# Nanobody swaps against Marinobacterium LolB

The target was the outer-membrane lipoprotein LolB from Marinobacterium.

Target sequence: MRGLLLLAALLLSACSTLQPPSQAPEGSLRGSLGDDWQFEGKAGIRQGEHANSANVDWEQQGDHFDIRLSGPLGQGGMQIVGDDTGVTMQVSGEPEPYQADTPEAVMQQALGWHLPVSQARYWVQGRPDPNIPYQLLSDTEGFEQSGWRIEIQRMTPINENLVLPGRLEFRYSDLSIRLVIRNWIPAD

Starting nanobody, numbered sequentially along the chain: QVQLQESGGGLVQAGSSLRLACAATGSISEFSAIGWYRQAPGKQRGMVAIIGNNGDIDYADSVKGRFTISRDNAKNTVYLQMNSLKPEDTATYYCHAMRLNFGSGFLSVAAYWGQGTQVTVSS

Folding the sequences together gives this model.
């Protein structure tokens, strides 16, 4: 019986690579918005040599979401609306919406990315999805989850009990998304 | 002006194979996503297979294991290999591409559609 070998393997795995799901990083949040909120902001998107920006308006109500991306004058934008039963994407200038089972699938159609939007609803609040393993960053405030690196670059006081991100950076491979949140709108 | 032209459709027996091709007038490496949608009479247009600029591929559940999408950037062509065809695969197949417009430095999304090619699978 090689119980010492099994213990050593477990200790190495548990200590160095994964954290238990269930907790946001203590230093990144004061309070939480829960599942009902809205924000307005701007995303700077870089991939390779290409850089773009978009206005972002994200409304979340439970599992229901409404995400709007647009240029500065509203041109060439898209809206992604959905819940746990299905997702539609409307692209400016298209007469029919695109449909998918998940926001990830619809984002693949639009951007050709595997973007885990179901986890990103937590990431914009400066915390990992509590049901998925993550690793805290050692060199800055943030975490890694699902192969993404999430850096919290500025926290903004919302009220006496709530501090939320004002700037984040999400990175995966050669893709970088810097999100500047101008306005958080808590639920009633 | 981006134009997408499909070819390779036709009438075949169930169990047969077909290969669709979509030729683009511009570089397909500039699309964020390119692939295939289909529409049967009386049905909504549905995704079949999409390949992203990063190489990620997505298939509709009904075609997984039977259909394979691929791209050839040098020929500006995207292919759909359709094996083990069934009567329910009967539809007009459309090539579709999505482009992020980078000319102004601001995100703008544009969609492009081919004219469609008919695939009919008889039992």
């Amino acid at each position: 019986m090689r119980g010492l070998l099994l213990l050593a393997a477990l200790l190495l795995s548990a200590c160095s690579t994964l954290q238990p799901p269930s907790q946001a990083p203590e230093g990144s949040l004061r309070g939480s918005l829960g599942d009902d909120w809205q924000f307005e902001g701007k995303a700077g998107i870089r991939q390779g040599e290409h850089a773009n920006s978009a206005n972002v308006d994200w409304e979340q109500q439970g599992d229901h979401f409404d995400i709007r991306l647009s240029g500065p004058l509203g041109q060439g934008g898209m809206q992604i609306v959905g819940d746990d039963t299905g997702v539609t994407m409307q692209v400016s200038g298209e007469p029919e919406p695109y449909q998918a089972d998940t926001p990830e699938a619809v984002m693949q159609q639009a951007l050709g990315w595997h973007l885990p939007v179901s986890q990103a609803r937590y990431w914009v609040q400066g915390r990992p999805d509590p049901n998925i393993p993550y690793q805290l960053l050692s060199d800055t405030e943030g975490f890694e989850q699902s192969g993404w690196r999430i850096e919290i670059q500025r926290m903004t006081p919302i009220n006496e009990n709530l501090v939320l991100p004002g700037r984040l950076e999400f990175r995966y491979s050669d893709l970088s998304i810097r999100l500047v949140i101008r306005n958080w709108i808590p639920a009633d | 002006q981006v134009q997408l032209q499909e070819s390779g459709g036709g009438l075949v027996q169930a169990g047969s194979s077909l290969r669709l091709a979509c030729a683009a007038t511009g570089s397909i490496s500039e699309f964020s996503a390119i692939g295939w949608y289909r529409q049967a009479p009386g049905k909504q247009r549905g995704m079949v297979a999409i390949i992203g600029n990063n190489g990620d591929i997505d298939y509709a559940d009904s075609v997984k294991g039977r259909f394979t999408i691929s791209r050839d950037n040098a020929k500006n062509t995207v292919y759909l290999q359709m094996n083990s065809l069934k009567p329910e695969d009967t539809a007009t197949y459309y090539c579709h591409a999505m482009r992020l417009n980078f000319g102004s430095g601001f995100l703008s999304v544009a969609a492009y559609w081919g004219q469609g090619t008919q695939v009919t699978v008889s039992s």

All structures and outcomes here were computed predictions, untested by experiment.

## 1. L100R/F102V

Both swaps fell in the binder's CDR3, where Leu100 rested against target Leu111 and Phe102 against target His50. The candidate scored below the starting design, which remained the incumbent. No reliable pose emerged. A charge beside a leucine and the loss of an aromatic ring were both plausible costs.

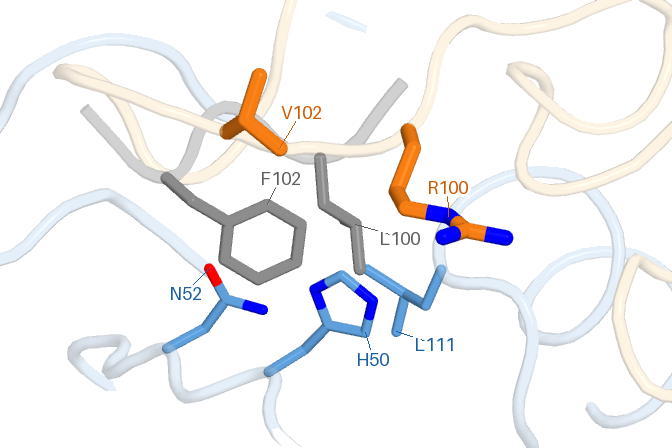
L100R/F102V, with old side chains in gray, new ones in orange, and target His50, Asn52 and Leu111 in blue. Dashes in these pictures mark polar contacts in a single prediction; the discussion ignores those that don't recur across predictions.

## 2. N54S/F102L

In the binder, CDR2 Asn54 hydrogen-bonded to the backbone of target Gly112, and Phe102 lay against target His50. The candidate came out about level in the prediction and was not kept. Ser54 only grazed Gly112 and Leu102 found no lasting partner, suggesting that neither original contact was essential.

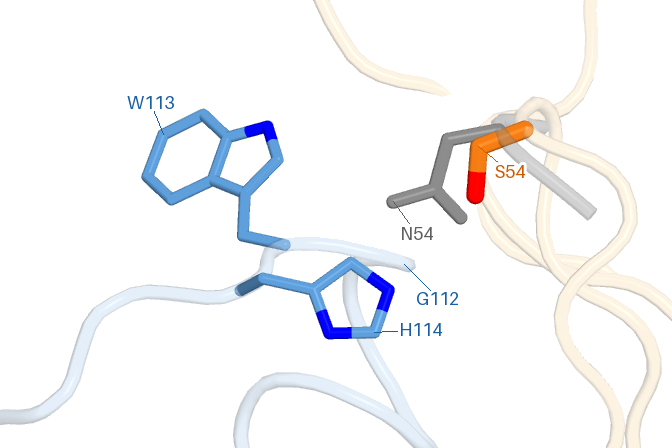
N54S near target Gly112, Trp113 and His114.

## 3. D56M/N101R

CDR2 Asp56 only brushed target Gln108 and His114, as CDR3 Asn101 did target Asn52. Predicted stability was essentially unchanged, and the incumbent stayed. Met56 leaned on His114 and hydrogen-bonded through its backbone to Gln108, while Arg101 held no steady contact. Binder Gly105 also added a backbone hydrogen bond to target Ser53. Extra contacts alone had not made a better design.

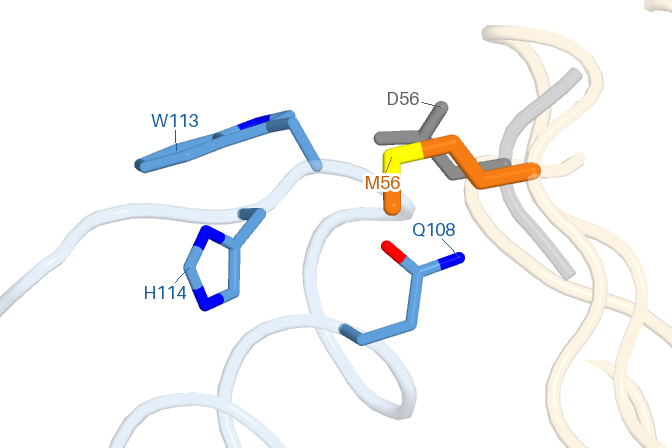
D56M beside target Gln108, Trp113 and His114.

## 4. G52N/V109T

CDR2 Gly52 sat just within reach of target Gly112. CDR3 Val109 shared a backbone hydrogen bond with target Gly76 and nestled against target Met78 and Val91. This pair came out far behind in the prediction and was dropped. The pose was uncertain. Asparagine may have crowded the glycine site, or threonine's hydroxyl may have suited the nonpolar patch poorly.

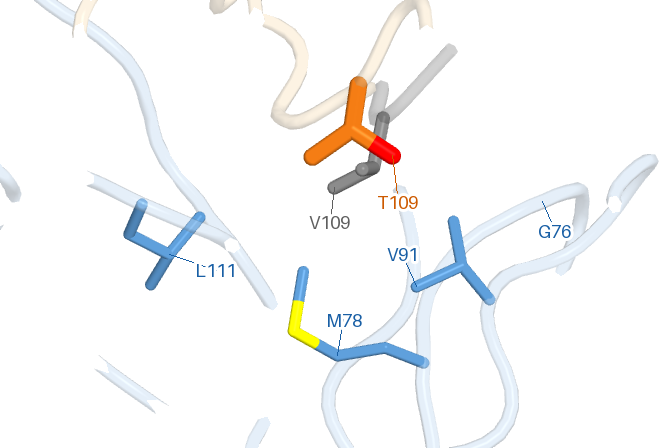
V109T among target Gly76, Met78, Val91 and Leu111.

## 5. N54T/V109E

These swaps replaced binder Asn54, bonded to target Gly112, and binder Val109, which met target Gly76, Met78 and Val91. The candidate scored on a par with the incumbent, which was retained.

The pose shifted: Thr54 skimmed target Gln47 and His114, and Glu109 had no stable partner. Binder Phe102 gained target Ile45, Asn52 and Trp113, while binder Ser32, Gly105 and Phe106 each lost a contact. The rearrangement may have offset the missing valine, so this was no evidence that the nonpolar patch accepted a charge.

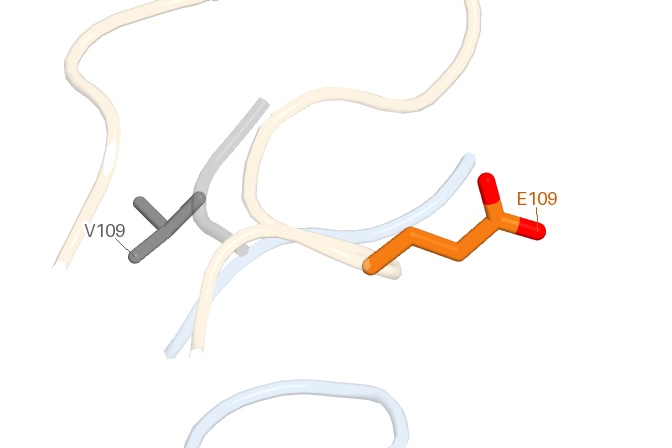
V109E, with the old binder laid onto the new pose.

## 6. G52H/L107S

Binder Gly52 lightly touched target Gly112, while CDR3 Leu107 paired backbones with target Ser53 and rested on target Ala54. The candidate was expected to be a much weaker binder and was discarded. It could not be placed with confidence. Serine removed a hydrophobic side chain and histidine added bulk where there had been none, and either could have been responsible.

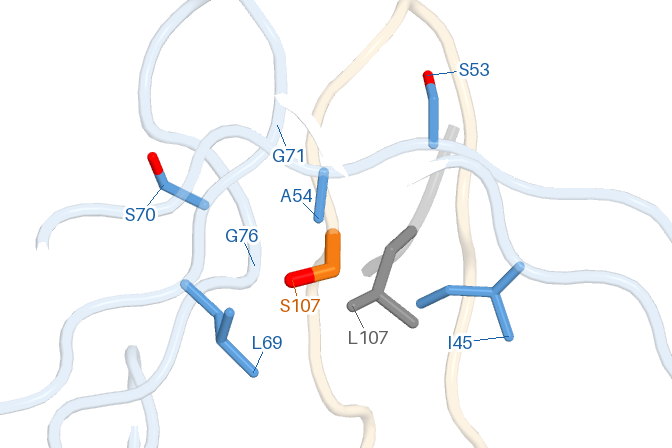
L107S laid onto the earlier design's pose, near target Ser53, Ala54, Leu69 and Ser70.

## 7. G105A

CDR3 Gly105 formed a backbone-to-backbone hydrogen bond with target Ser53. The swap was predicted neither to stabilize nor to destabilize the complex and was not adopted. Ala105 still bonded to Ser53 through its backbone, and binder Asp58 and Leu107 picked up target Gln108 and Asn52, respectively. There appeared to be room for a methyl group, but no reward for it.

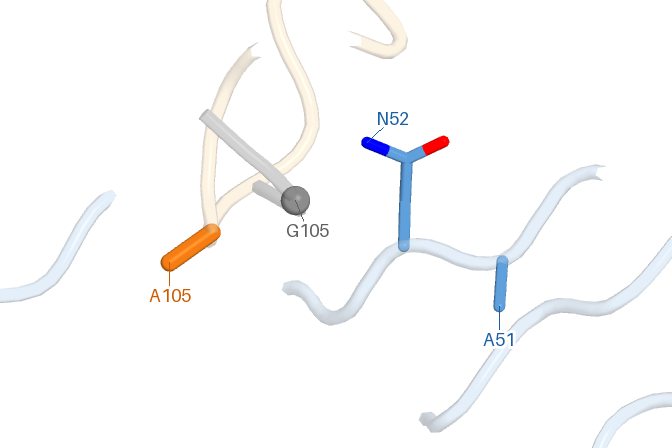
G105A next to target Ala51 and Asn52.

## 8. S108T/A111N

In CDR3, Ser108 made glancing contact with target Gly76, and Ala111 sat against target Glu94. The candidate scored far below the incumbent and was set aside. No dependable pose was available to explain the loss, although both swaps enlarged small residues and space may have been limited.

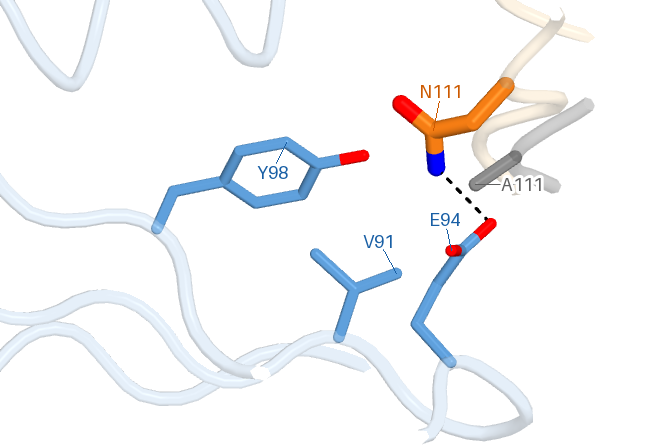
A111N near target Val91, Glu94 and Tyr98.

## 9. F102Y/L107F

Binder Phe102 lay on target His50, and binder Leu107 touched target Ala54 while pairing backbones with target Ser53. The candidate came out far ahead in the prediction and became the incumbent, carrying both swaps forward.

Tyr102 kept the His50 contact. Phe107 preserved the leucine's interactions and also reached target Leu69, Ser70, Met78 and Leu111, though binder Val109 lost Met78. The larger ring probably filled a mostly hydrophobic pocket more completely, but this pair alone could not divide the credit.

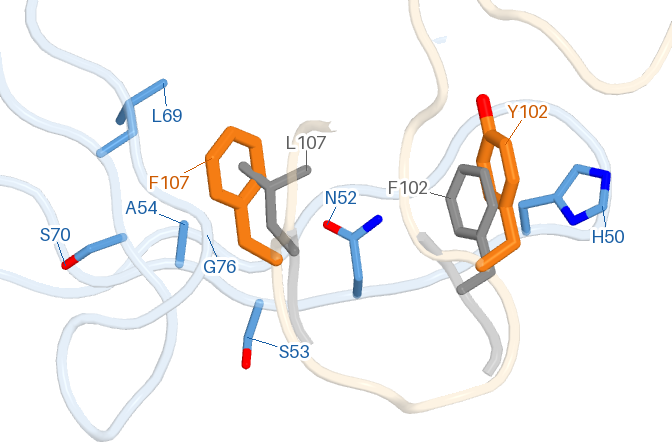
F102Y/L107F with target His50, Ser53, Ala54, Leu69 and Ser70.

## 10. L100I

Binder Leu100 leaned on target Leu111. Its isomer scored about the same, so leucine stayed. Ile100 touched target Trp113 as well as Leu111, and binder Tyr102 and Phe107 gained target Ala51 and Asn52, respectively. However, Phe107 lost target Ser70, and framework Tyr37 lost its hydrogen bond to target Gln109. The gains and losses may have cancelled.

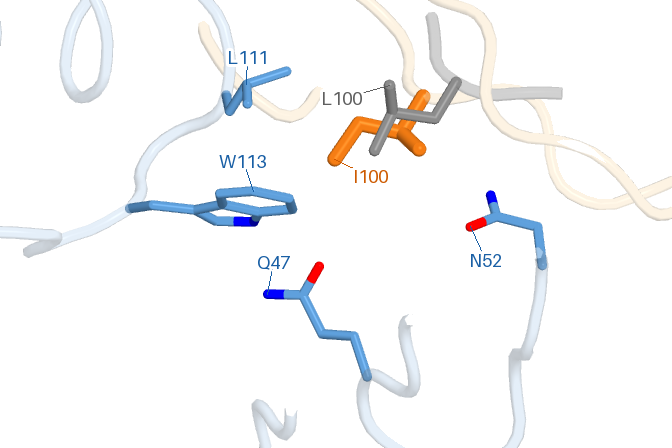
L100I among target Gln47, Asn52, Leu111 and Trp113.

## 11. F106W

CDR3 Phe106 rested on target Pro72. Tryptophan was predicted to stabilize the complex and joined the incumbent. Trp106 held on to Pro72 and spread across target Lys42, Ser53, Ala54 and Gly71. Elsewhere, binder Met98 traded target Tyr98 for target Val91, which binder Val109 released. The broader indole ring likely helped by covering strand and loop surface beyond a phenyl ring's reach.

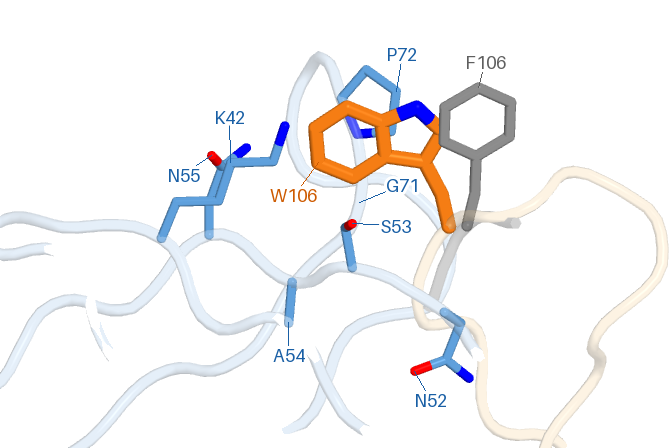
F106W with target Lys42, Ser53, Ala54, Gly71 and Pro72.

## 12. Y102L

Binder Tyr102 now lay against target His50 and Asn52. With leucine there, the candidate came out behind in the prediction, and tyrosine was retained. Leu102 touched His50 and made a backbone hydrogen bond to it but lost Asn52. A flat ring with a hydroxyl seemed to suit this polar surface better. Leucine had been tolerated in candidate 2, but there it replaced phenylalanine in a different background.

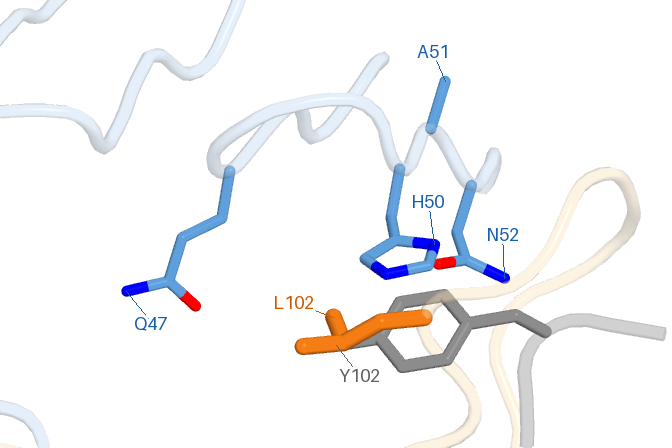
Y102L beside target Gln47, His50, Ala51 and Asn52.

## 13. H96L

His96, at the base of CDR3, both hydrogen-bonded to and pressed against target Tyr98. This single swap was predicted to destabilize the complex severely and was rejected. The model settled on no trustworthy pose. Leucine's side chain could supply neither the hydrogen bond nor the flat ring, suggesting that the histidine served as an anchor.

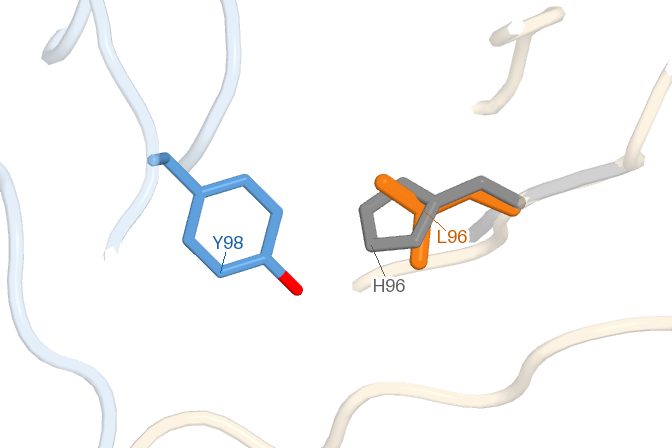
H96L laid onto the earlier design's pose, beside target Tyr98.

## 14. G105S/F107L

Binder Gly105 and Phe107 both paired backbones with target Ser53, and the ring contacted target Ala54, Leu69, Met78 and Leu111. The candidate scored far below the incumbent and was not kept.

Both Ser53 bonds survived, but Leu107 rested only against target Asn52 and Leu111, and binder Val109 lost its backbone bond to target Gly76. An underfilled pocket was the likeliest cause, although a cost from Ser105 could not be excluded.

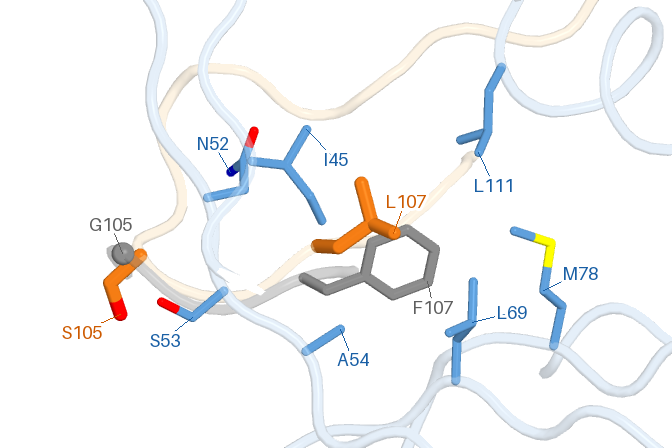
G105S/F107L with target Asn52, Ser53, Ala54, Leu69, Met78 and Leu111.

## 15. N53S/F107V

CDR2 Asn53 scarcely reached target Gly112, whereas binder Phe107 occupied the pocket lined by target Leu69, Met78 and Leu111. A much weaker binder was expected from these swaps, so the incumbent stood. The new serine remained marginal. Val107 kept its backbone bond and touched target Asn52, Ser53 and Ala54, but missed all three pocket residues, again pointing to a need for reach.

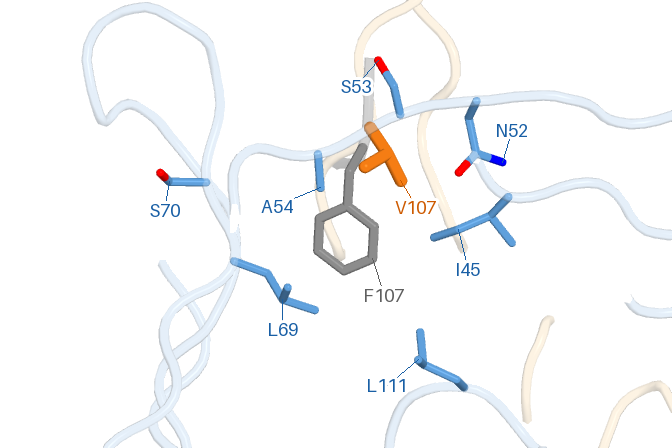
F107V near target Asn52, Ser53, Ala54, Leu69 and Leu111.

## 16. S32Y/S108T

CDR1 Ser32 hydrogen-bonded to the backbone of target Ala110 and touched target Leu111, while binder Ser108 grazed target Gly76. The prediction put the candidate far behind, and neither swap was kept. Tyr32 retained Leu111 but lost the hydrogen bond, and Thr108 still only grazed Gly76. The lost bond offered one explanation, yet S108T had also been part of candidate 8 and remained a suspect.

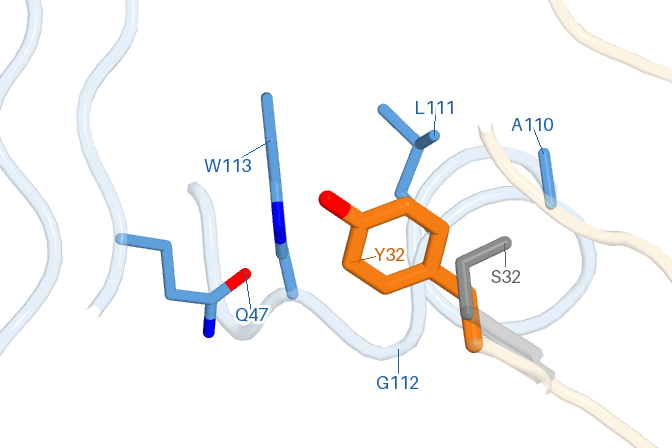
S32Y beside target Ala110, Leu111, Gly112 and Trp113.

## 17. A33S/N101D

CDR1 Ala33 sat against target Gln109, and binder Asn101 brushed target Asn52. The candidate scored above the incumbent and replaced it, with both swaps retained.

Ser33 added a hydrogen bond to the Gln109 backbone, while Asp101 stayed peripheral. Binder Asn53 gained a bond to target Gln108 and binder Met98 reached target Met89 and Gln109, though binder Asn54 lost its bond to target Gly112. A small hydroxyl finding a backbone partner was a plausible benefit, but it was not tested apart from N101D.

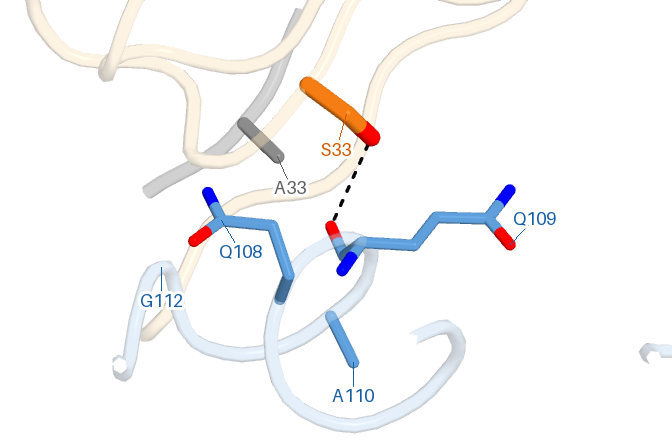
A33S with target Gln108, Gln109, Ala110 and Gly112.

## 18. S33P/G52I

Binder Ser33 touched target Gln109 and bonded to its backbone, and binder Gly52 just reached target Gln108. The swaps were predicted to destabilize the complex and were dropped.

Pro33 lay against target Gln109 and Leu111, Ile52 met target Gln108 and Gly112, and binder Asp56 bonded to target His114. However, the hydrogen bonds from binder positions 32, 33 and 53 to the target helix all disappeared. Nonpolar contact apparently could not replace that polar network.

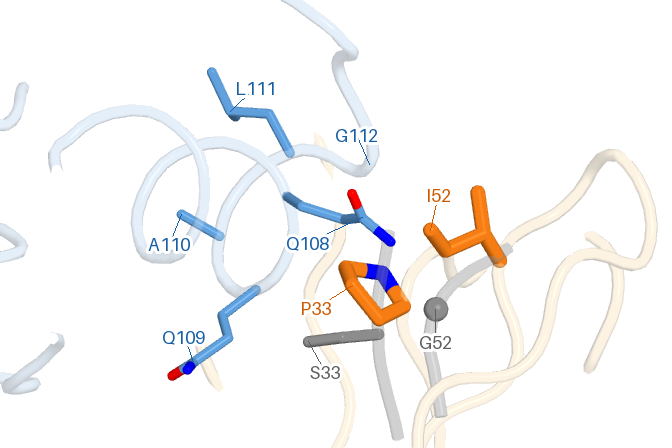
S33P/G52I along target Gln108, Gln109, Ala110, Leu111 and Gly112.

## The final design and what LolB favored

Candidate 17 was the best overall. It carried A33S/N101D/F102Y/F106W/L107F and came out far ahead of the starting nanobody in the prediction, with a confidently modelled interface.

Final sequence: QVQLQESGGGLVQAGSSLRLACAATGSISEFSSIGWYRQAPGKQRGMVAIIGNNGDIDYADSVKGRFTISRDNAKNTVYLQMNSLKPEDTATYYCHAMRLDYGSGWFSVAAYWGQGTQVTVSS

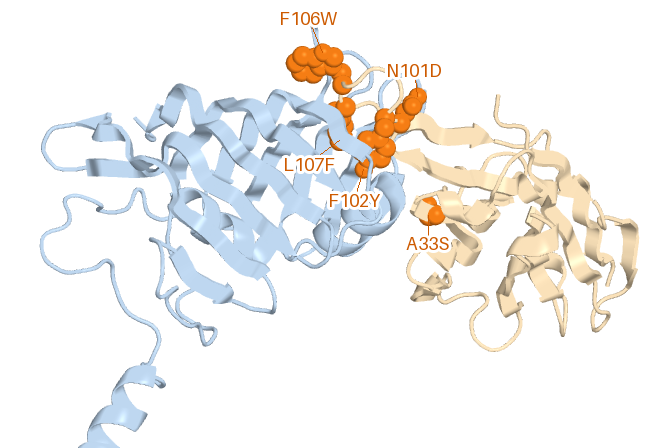
The whole final complex, with the target in pale blue, the binder in pale orange and side chains that differ from the start as orange spheres.

The predictions favored a CDR3 that combined backbone pairing with large aromatic side chains. Binder Gly105 and Phe107 bonded to target Ser53, and binder Val109 to target Gly76. Along that stretch, the preferred residues were phenylalanine at 107, reaching target Leu69, Met78 and Leu111, and tryptophan at 106, the only gain isolated by a single swap. Tyrosine at 102 outdid leucine, and in the final model it covered target His50 to Asn52 and hydrogen-bonded to target Gln47. Binder Met98, Leu100 and Val109 supplied further hydrophobic contact.

Elsewhere, the predictions favored well-placed polar groups. Histidine at binder position 96 held target Tyr98, flanked by framework Tyr37 and Trp113. Small serines at binder positions 32 and 33 bonded to the backbone of the target helix, and binder Asn53 and Asn54 bonded to its Gln108.

The predictions argued against leucine in place of binder His96 or Tyr102. They also disfavored smaller residues at 107, any tested replacement for Gly52, tyrosine at 32, proline at 33, arginine at 100 and larger residues at 108 or 111, though these warnings all came from paired swaps. Added contact at binder positions 56 and 100 brought no predicted benefit. The favored designs covered more of the target with aromatic rings while keeping the central hydrogen bonds intact.